Q: What is the target?

A: It is the TATA binding protein of transcription factor TFIID from Haloferacaceae, possibly a single domain. The site spans a helix, nearby strands and loops.

Q: The target sequence is: MVFTCDLENSINLSALAIHAGLENVEYEPEQFPGLIFRPPSIDSVALVFATGKVVITGVTNESLAADTIESVITLLEGVGM

The starting antibody Fv is: VH: QVQLVQSGAEVKKPGESVKVSCKASGYTFTDYYLHWVRQAPGQGLEWMGWIYPKDGDTQYNEKFKGRVTITADKSTSTAYMELSSLRSEDTAVYYCARLDYRSGYWGQGTTVTVSS VL: DIQMTQSPSSLSASVGDRVTITCKASQNILFLLAWYQQKPGKAPKLLISSASKLQSGVPSRFSGSGSGTDFTLTISSLQPEDFATYFCQQDLQSPRTFGQGTKVEIK

Predicted structure:
């Protein structure tokens, strides 16, 4: 299933990628404008955009979607966003 | 400290327009959506629209049928809401607000009174 | 748009009472819900974000719980200064939408 979320704030994707660790992200802005984040302990994918939009995919239930967005929010708090 | 400071109260006649300002400080103005929300006497909160100052993108509540226009001036960190073709039922307190996922910062409110 | 429905619309309680206010979303909003307090003539004040995260300076008698579509604000021991209207707001999608409010009156 797919969830979309609008955090309503700008995200510095380069800073987020560095903080998340390169093994957990794919960020190639020339190929795709979003940051692809795979939380280490969750079978999910978060697409994070500079506008603050987040797309959660690869989840089988709403609880995994909640865990995934919480992981994204935790990363954002870690970089002061 | 995040602050949203609005322009003063307005008294208008039906058919006129009003433009309310909201000056932001204590954060990077272009990084966050800014909302306009109004509250008629004794009523709940009614969302009017938002602007994303970085690119000027907006969304409006269709209830207002194009009567509302929201703009931003990045050089002064100020947003504006203009409501045209005023009616007596537009009498309300108008707020600007940052309503991003972890925050709720509100301006002090601007009372707009529409009376004949 | 995501509709937010509060219950009850108003209540009366005594100082020291436990007060519970509920909010239902028309669709799953995960944990992305805020609670506000509004006193007459004032702007809303954020009490709780993300369903349960108490804001700095808000008394610990306020707590929030729930996820998905059903959410609860609890005041464990009502104080005279808690006489206000309380709103929920969803933070999942644009536009942000609000509950209709719950007026809490002290007996």
């Amino acid at each position: 299933m797919v969830f979309t979320c609008d955090l309503e704030n700008s995200i510095n994707l380069s800073a987020l990628a560095i903080h998340a660790g390169l093994e957990n992200v794919e960020y190639e802005p020339e190929q795709f404008p979003g940051l692809i984040f795979r939380p280490p302990s969750i079978d999910s994918v978060a697409l994070v955009f500079a506008t603050g939009k987040v797309v959660i995919t690869g989840v089988t239930n709403e609880s995994l979607a909640a865990d995934t967005i919480e992981s994204v929010i935790t990363l954002l708090e870690g970089v002061g966003m | 400290q995040v602050q949203l400071v609005q322009s003063g109260a307005e008294v208008k006649k039906p058919g006129e327009s009003v433009k309310v300002s909201c000056k932001a400080s204590g954060y990077t103005f272009t990084d966050y959506y800014l909302h306009w929300v109004r509250q008629a006497p004794g009523q709940g909160l009614e969302w009017m629209g938002w602007i994303y100052p970085k690119d000027g993108d907006t969304q409006y509540n269709e209830k207002f049928k194009g009567r509302v226009t929201i703009t931003a001036d990045k050089s002064t960190s100020t947003a504006y809401m203009e409501l045209s073709s005023l009616r007596s039922e537009d009498t309300a307190v108008y707020y600007c607000a940052r309503l991003d996922y972890r925050s709720g910062y509100w301006g002090q409110g601007t009372t707009v009174t529409v009376s004949s | 748009d995501i509709q937010m429905t509060q219950s009850p619309s108003s209540l009366s309680a005594s100082v020291g009472d436990r007060v519970t206010i509920t909010c239902k979303a028309s669709q799953n909003i995960l944990f992305l819900l805020a609670w506000y307090q509004q006193k007459p003539g004032k702007a809303p004040k954020l009490l709780i974000s993300s369903a349960s995260k108490l804001q700095s300076g808000v008394p610990s008698r306020f707590s929030g719980s729930g996820s998905g579509t059903d959410f609860t604000l609890t005041i464990s021991s009502l104080q005279p200064e808690d006489f206000a209207t309380y709103f929920c707001q969803q933070d999942l999608q644009s536009p942000r939408t609000f509950g209709q409010g719950t007026k809490v009156e002290i007996k």

How should I read the results?

A: All structures and binding effects here are computed, not measured. Numbering runs sequentially along each chain. Antibody residues are marked heavy-chain or light-chain, and the rest are the target's. Each variant is built on and compared with the baseline, the best design so far.

Q: What does light-chain L30->N do?

A: It ranks far worse. The leucine rests against F3, A65 and A66, whereas the variant has no reliable pose. A polar amide probably suits this hydrophobic patch poorly.

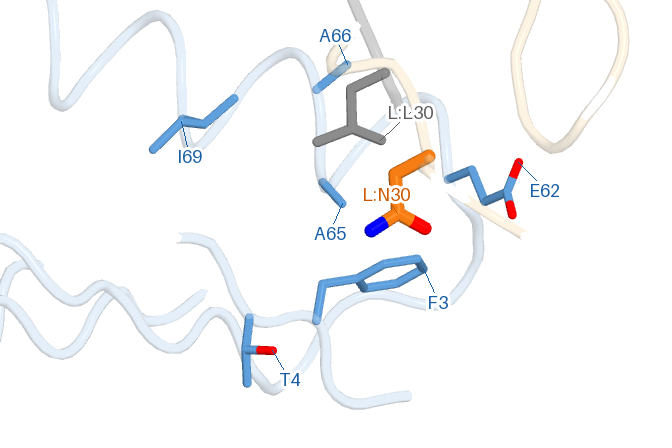
Light-chain L30->N near target F3, A65 and A66, with the old side chain gray, the new one orange and the target blue. The close-ups each come from a single predicted structure, whose polar contacts are dashed; the description keeps to bonds found in a majority of the models.

Q: What about heavy-chain D31->N and Y101->F with light-chain R96->Y?

A: The calculation strongly disfavors them. The original residues hydrogen-bond to S10, the L7 and M81 backbones, and the D6 backbone, respectively, and the arginine also pairs with E8. No dependable pose emerges, and no single substitution can be blamed.

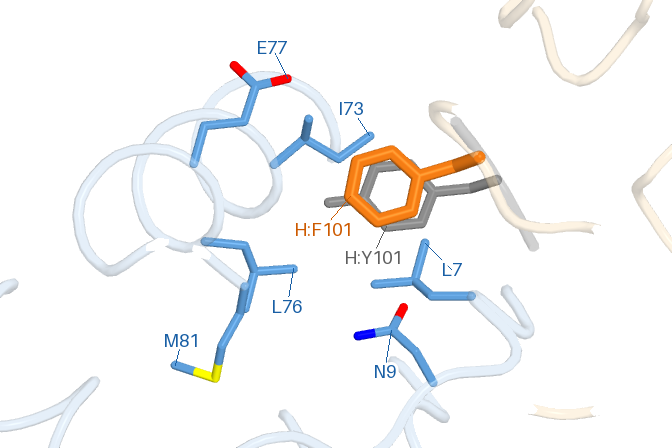
Heavy-chain Y101->F, laid onto the earlier design's pose, near target L7, I73 and M81.

Q: And light-chain R96->K?

A: It ranks better and becomes the baseline. Lysine keeps the E8 salt bridge but gives up arginine's packing there and its hydrogen bond to the D6 backbone. Heavy-chain Y33 trades a backbone bond with E8 for one to the T51 backbone. These contacts don't explain the gain.

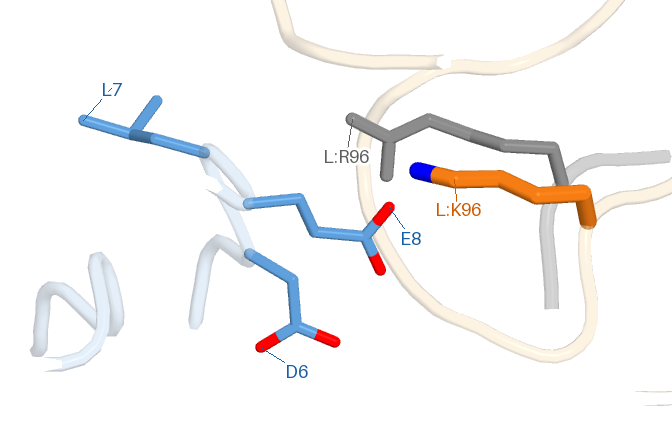
Light-chain R96->K near target D6 and E8.

Q: How does heavy-chain D100->N fare?

A: Predicted affinity is higher, so it is carried forward. Asparagine still lies against E8 and adds a hydrogen bond to N9. Removing a negative charge beside E8 probably also eases repulsion.

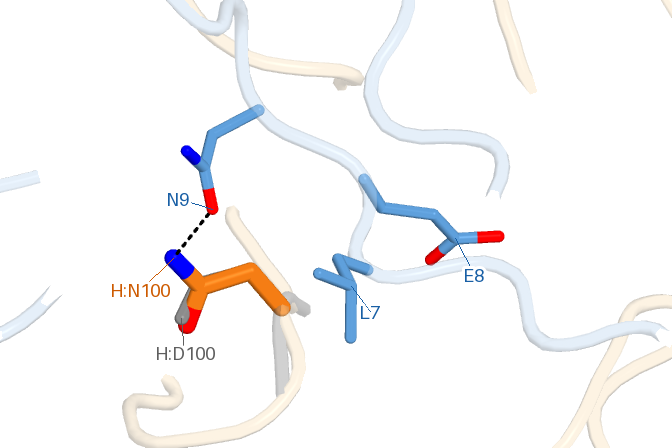
Heavy-chain D100->N near target E8 and N9.

Q: What happens with light-chain K53->R?

A: The ranking is about level, and the baseline stays. Either positive side chain forms a salt bridge with E77.

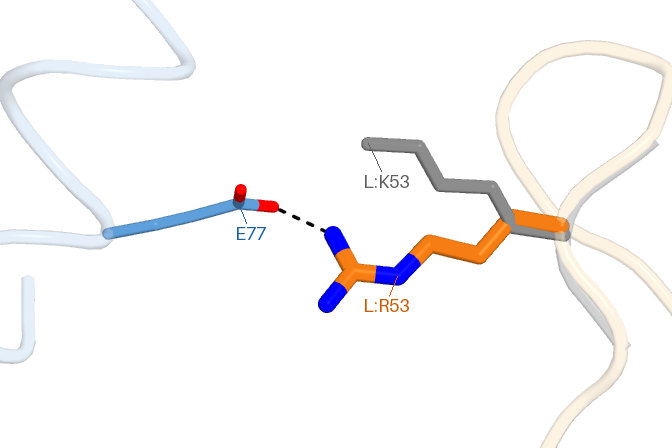
Light-chain K53->R near target E77.

Q: And heavy-chain Y33->F and K54->Y with light-chain K53->R?

A: This variant is predicted to bind far more weakly. Phenylalanine still touches E8 but lacks the hydroxyl to bond with the T51 backbone. The new tyrosine loses lysine's bond to S10 and finds no stable partner. Arginine keeps the E77 bridge and is harmless alone, so suspicion falls on the heavy-chain pair.

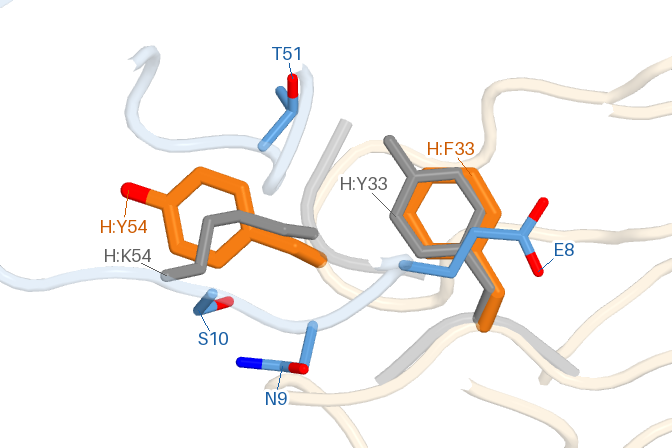
Heavy-chain Y33->F and K54->Y near target E8, S10 and T51.

Q: What about heavy-chain N100->M?

A: It is predicted to be very harmful, leaving the pose uncertain. Methionine cannot replace asparagine's hydrogen bond to N9 and may be too long for the space beside E8.

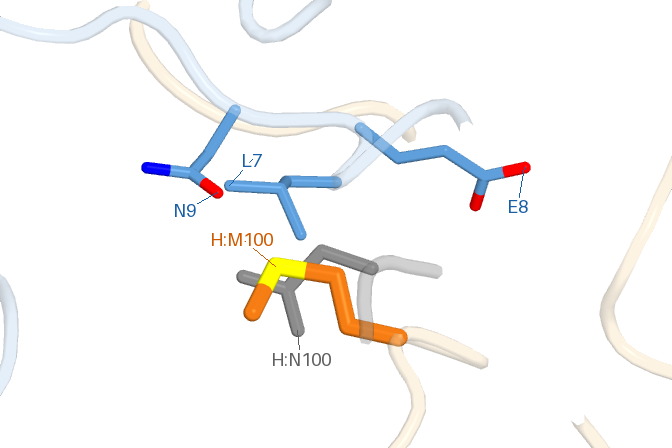
Heavy-chain N100->M near target E8 and N9.

Q: How about heavy-chain D31->Y and Y32->F with light-chain F31->Y?

A: Together they rank far worse. The heavy-chain pair keeps its S10 and N9 contacts, while the light-chain tyrosine leaves A66 and bonds to the E70 backbone. Heavy-chain Y33 shifts from T51 to D6 and K53, and heavy-chain K54 and light-chain S94 lose bonds to S10 and D6, respectively. These mixed changes reveal no clear cause.

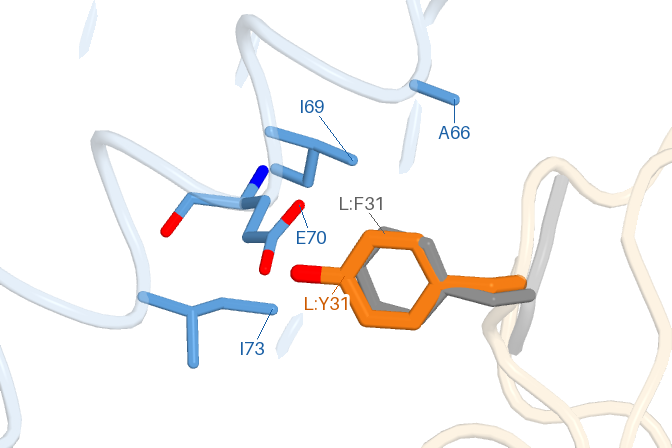
Light-chain F31->Y near target A66, I69, E70 and I73.

Q: And heavy-chain Y32->T with light-chain F31->V and K53->R?

A: The calculation favors this set, which becomes the baseline. Threonine replaces packing on N9 with a hydrogen bond to the E8 backbone. Valine only grazes A66, I69, E70 and I73, where phenylalanine sat snugly. Arginine now bridges both E70 and E77, lies against I73 and bonds to T74.

Light-chain L30 gains I69, light-chain L32 gains L7 and heavy-chain R102 settles against M81, although some S10 contacts and the T51 bond go. Smaller side chains may allow a closer fit, but no substitution can take sole credit.

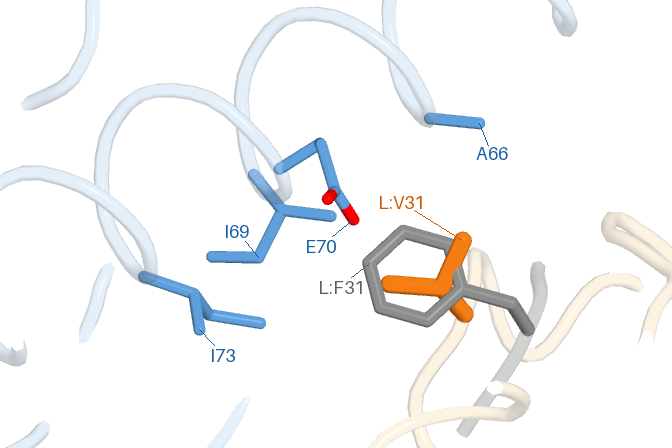
Light-chain F31->V near target A66, I69, E70 and I73.

Q: What does light-chain R53->K do here?

A: Predicted affinity is essentially unchanged, so arginine stays. Lysine keeps E77 but loses E70, I73 and T74, suggesting those extra contacts add little.

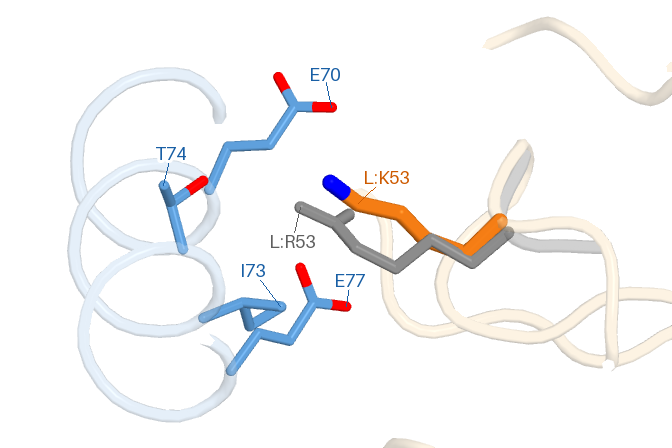
Light-chain R53->K near target E70, T74 and E77.

Q: And light-chain L32->V?

A: It ranks worse. Leucine touches C5 and L7, while valine touches C5 and I69, and light-chain N28 loses F3. The shorter side chain probably cannot reach L7.

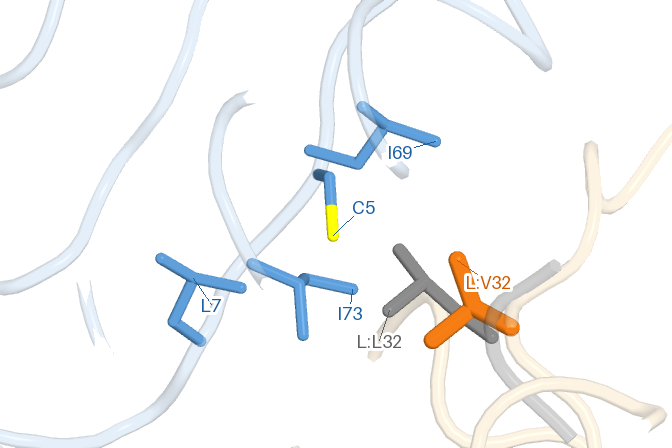
Light-chain L32->V near target C5, L7 and I69.

Q: What about light-chain V31->F, R53->K and K96->R?

A: Much weaker binding is predicted. Phenylalanine regains its helix contacts, lysine keeps only E77, and arginine recovers the D6 backbone bond. However, light-chain L32 loses C5 and L7, and heavy-chain Y101 loses L76. The bulkier residues may hold their neighbors off the target, though their shares are unresolved.

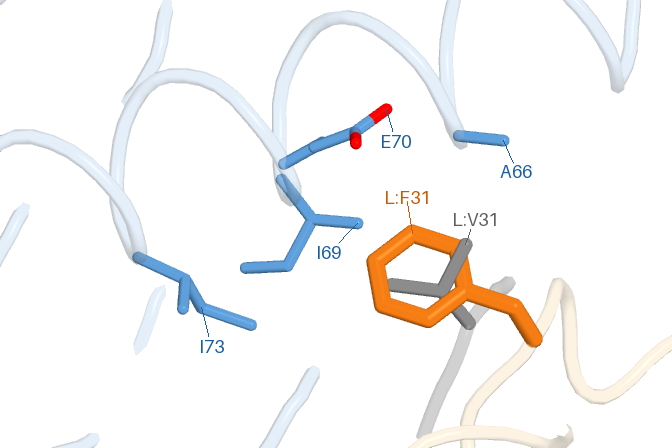
Light-chain V31->F near target A66, I69, E70 and I73.

Q: How do heavy-chain Y33->N and R102->Y fare with light-chain L30->I?

A: They are strongly disfavored by the calculation. Asparagine keeps E8 but loses tyrosine's hydrogen bonds to D6 and K53. The new tyrosine preserves arginine's M81 contacts. Isoleucine holds F3, A65 and A66 but misses I69, and light-chain L32 loses L7. Any of these losses could contribute.

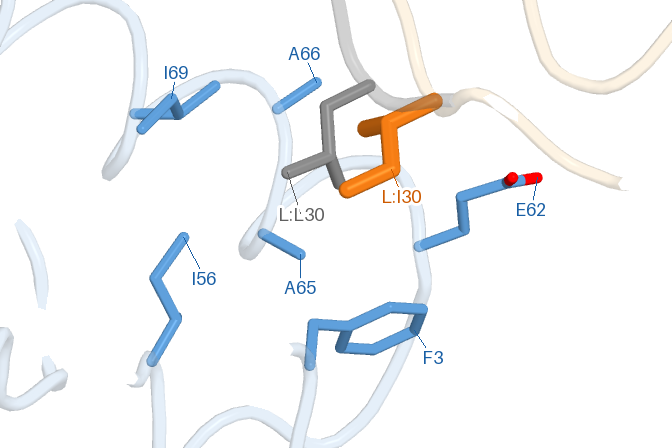
Light-chain L30->I near target F3, A65, A66 and I69.

Q: And heavy-chain D31->E and L99->V with light-chain S94->W?

A: Predicted affinity is lower. Glutamate keeps the backbone bond to S10, and valine, like leucine, hardly meets E8. Where serine only brushed E8, tryptophan bonds to it and presses against D6. Light-chain L92 loses C5 and its backbone pairing with D6, perhaps displaced by the large ring.

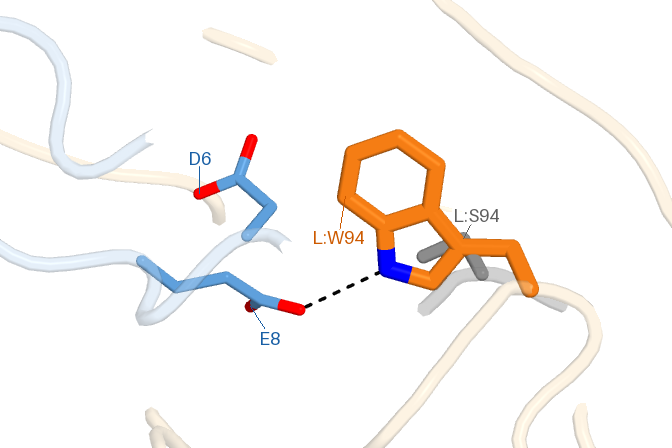
Light-chain S94->W near target D6 and E8.

Q: What happens with heavy-chain Y101->M?

A: It ranks far worse. Tyrosine nestles against L7, N9, I73 and L76 and hydrogen-bonds to the L7 and M81 backbones. Methionine touches only C5, L7 and I73 and makes neither bond, so the ring and hydroxyl probably matter.

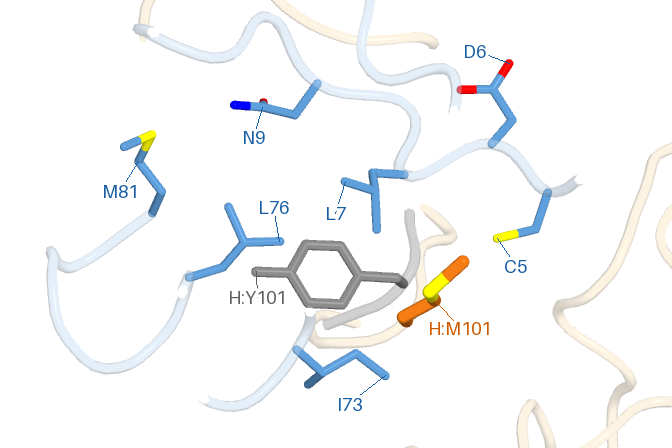
Heavy-chain Y101->M near target L7, I73, L76 and M81.

Q: And heavy-chain R102->N?

A: It is predicted to be harmless, with no gain, so the baseline stays. Asparagine barely reaches M81, suggesting that arginine's packing and hydrogen bond there are dispensable.

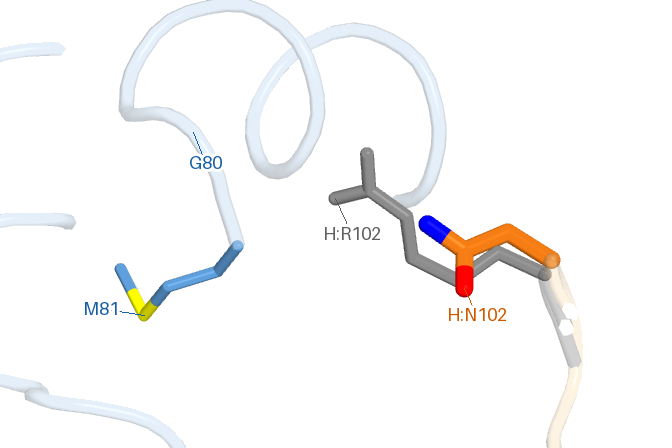
Heavy-chain R102->N near target G80 and M81.

Q: What about heavy-chain Y101->I?

A: The variant is predicted to bind far more weakly. Isoleucine keeps L7 and I73 but loses N9, L76 and both hydrogen bonds. As with methionine, light-chain L32 also loses L7. Hydrophobicity alone seems insufficient here.

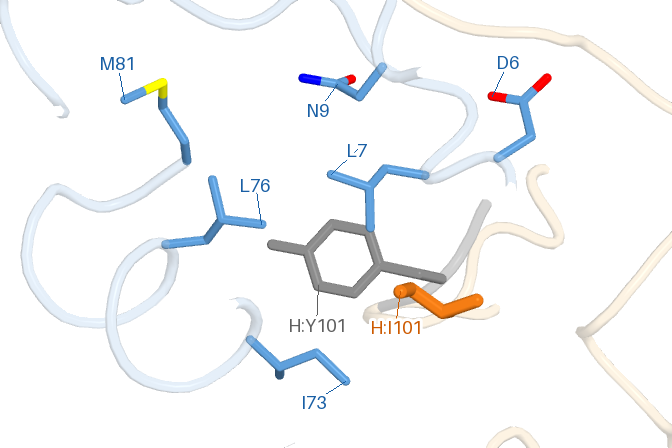
Heavy-chain Y101->I near target L7, I73, L76 and M81.

Q: Which design is best overall?

A: The one carrying heavy-chain Y32->T and D100->N with light-chain F31->V, K53->R and R96->K. It ranks far better than the start, with a confidently predicted interface.

Its sequence is: VH: QVQLVQSGAEVKKPGESVKVSCKASGYTFTDTYLHWVRQAPGQGLEWMGWIYPKDGDTQYNEKFKGRVTITADKSTSTAYMELSSLRSEDTAVYYCARLNYRSGYWGQGTTVTVSS VL: DIQMTQSPSSLSASVGDRVTITCKASQNILVLLAWYQQKPGKAPKLLISSASRLQSGVPSRFSGSGSGTDFTLTISSLQPEDFATYFCQQDLQSPKTFGQGTKVEIK

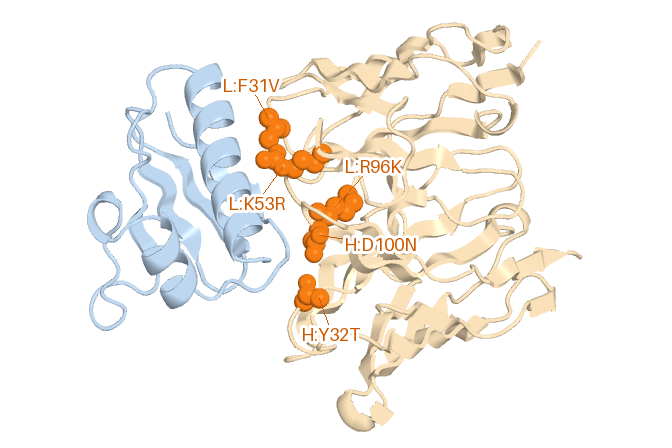
The final complex, with the target pale blue, the binder pale orange and side chains differing from the start as orange spheres.

Q: What does this target want from a binder?

A: The predictions favor tyrosine at heavy-chain 101, lying between L7 and the helix, and leucines at light-chain 30 and 32 to cover F3, C5, L7 and I69. Around E8, they prefer lysine at light-chain 96 and neutral, polar asparagine at heavy-chain 100. Lysine or arginine serves at light-chain 53, opposite E77, and heavy-chain 102 tolerates asparagine.

Evidence from combined substitutions is less certain, but supports small residues at heavy-chain 32 and light-chain 31, tyrosine at heavy-chain 33, and an intact backbone pairing between light-chain L92 and D6.

The predictions argue against asparagine at light-chain 30, shortening light-chain 32, aspartate or methionine at heavy-chain 100, and aliphatic replacements at heavy-chain 101. Added bulk also looks risky when its new contacts come at a neighbor's expense.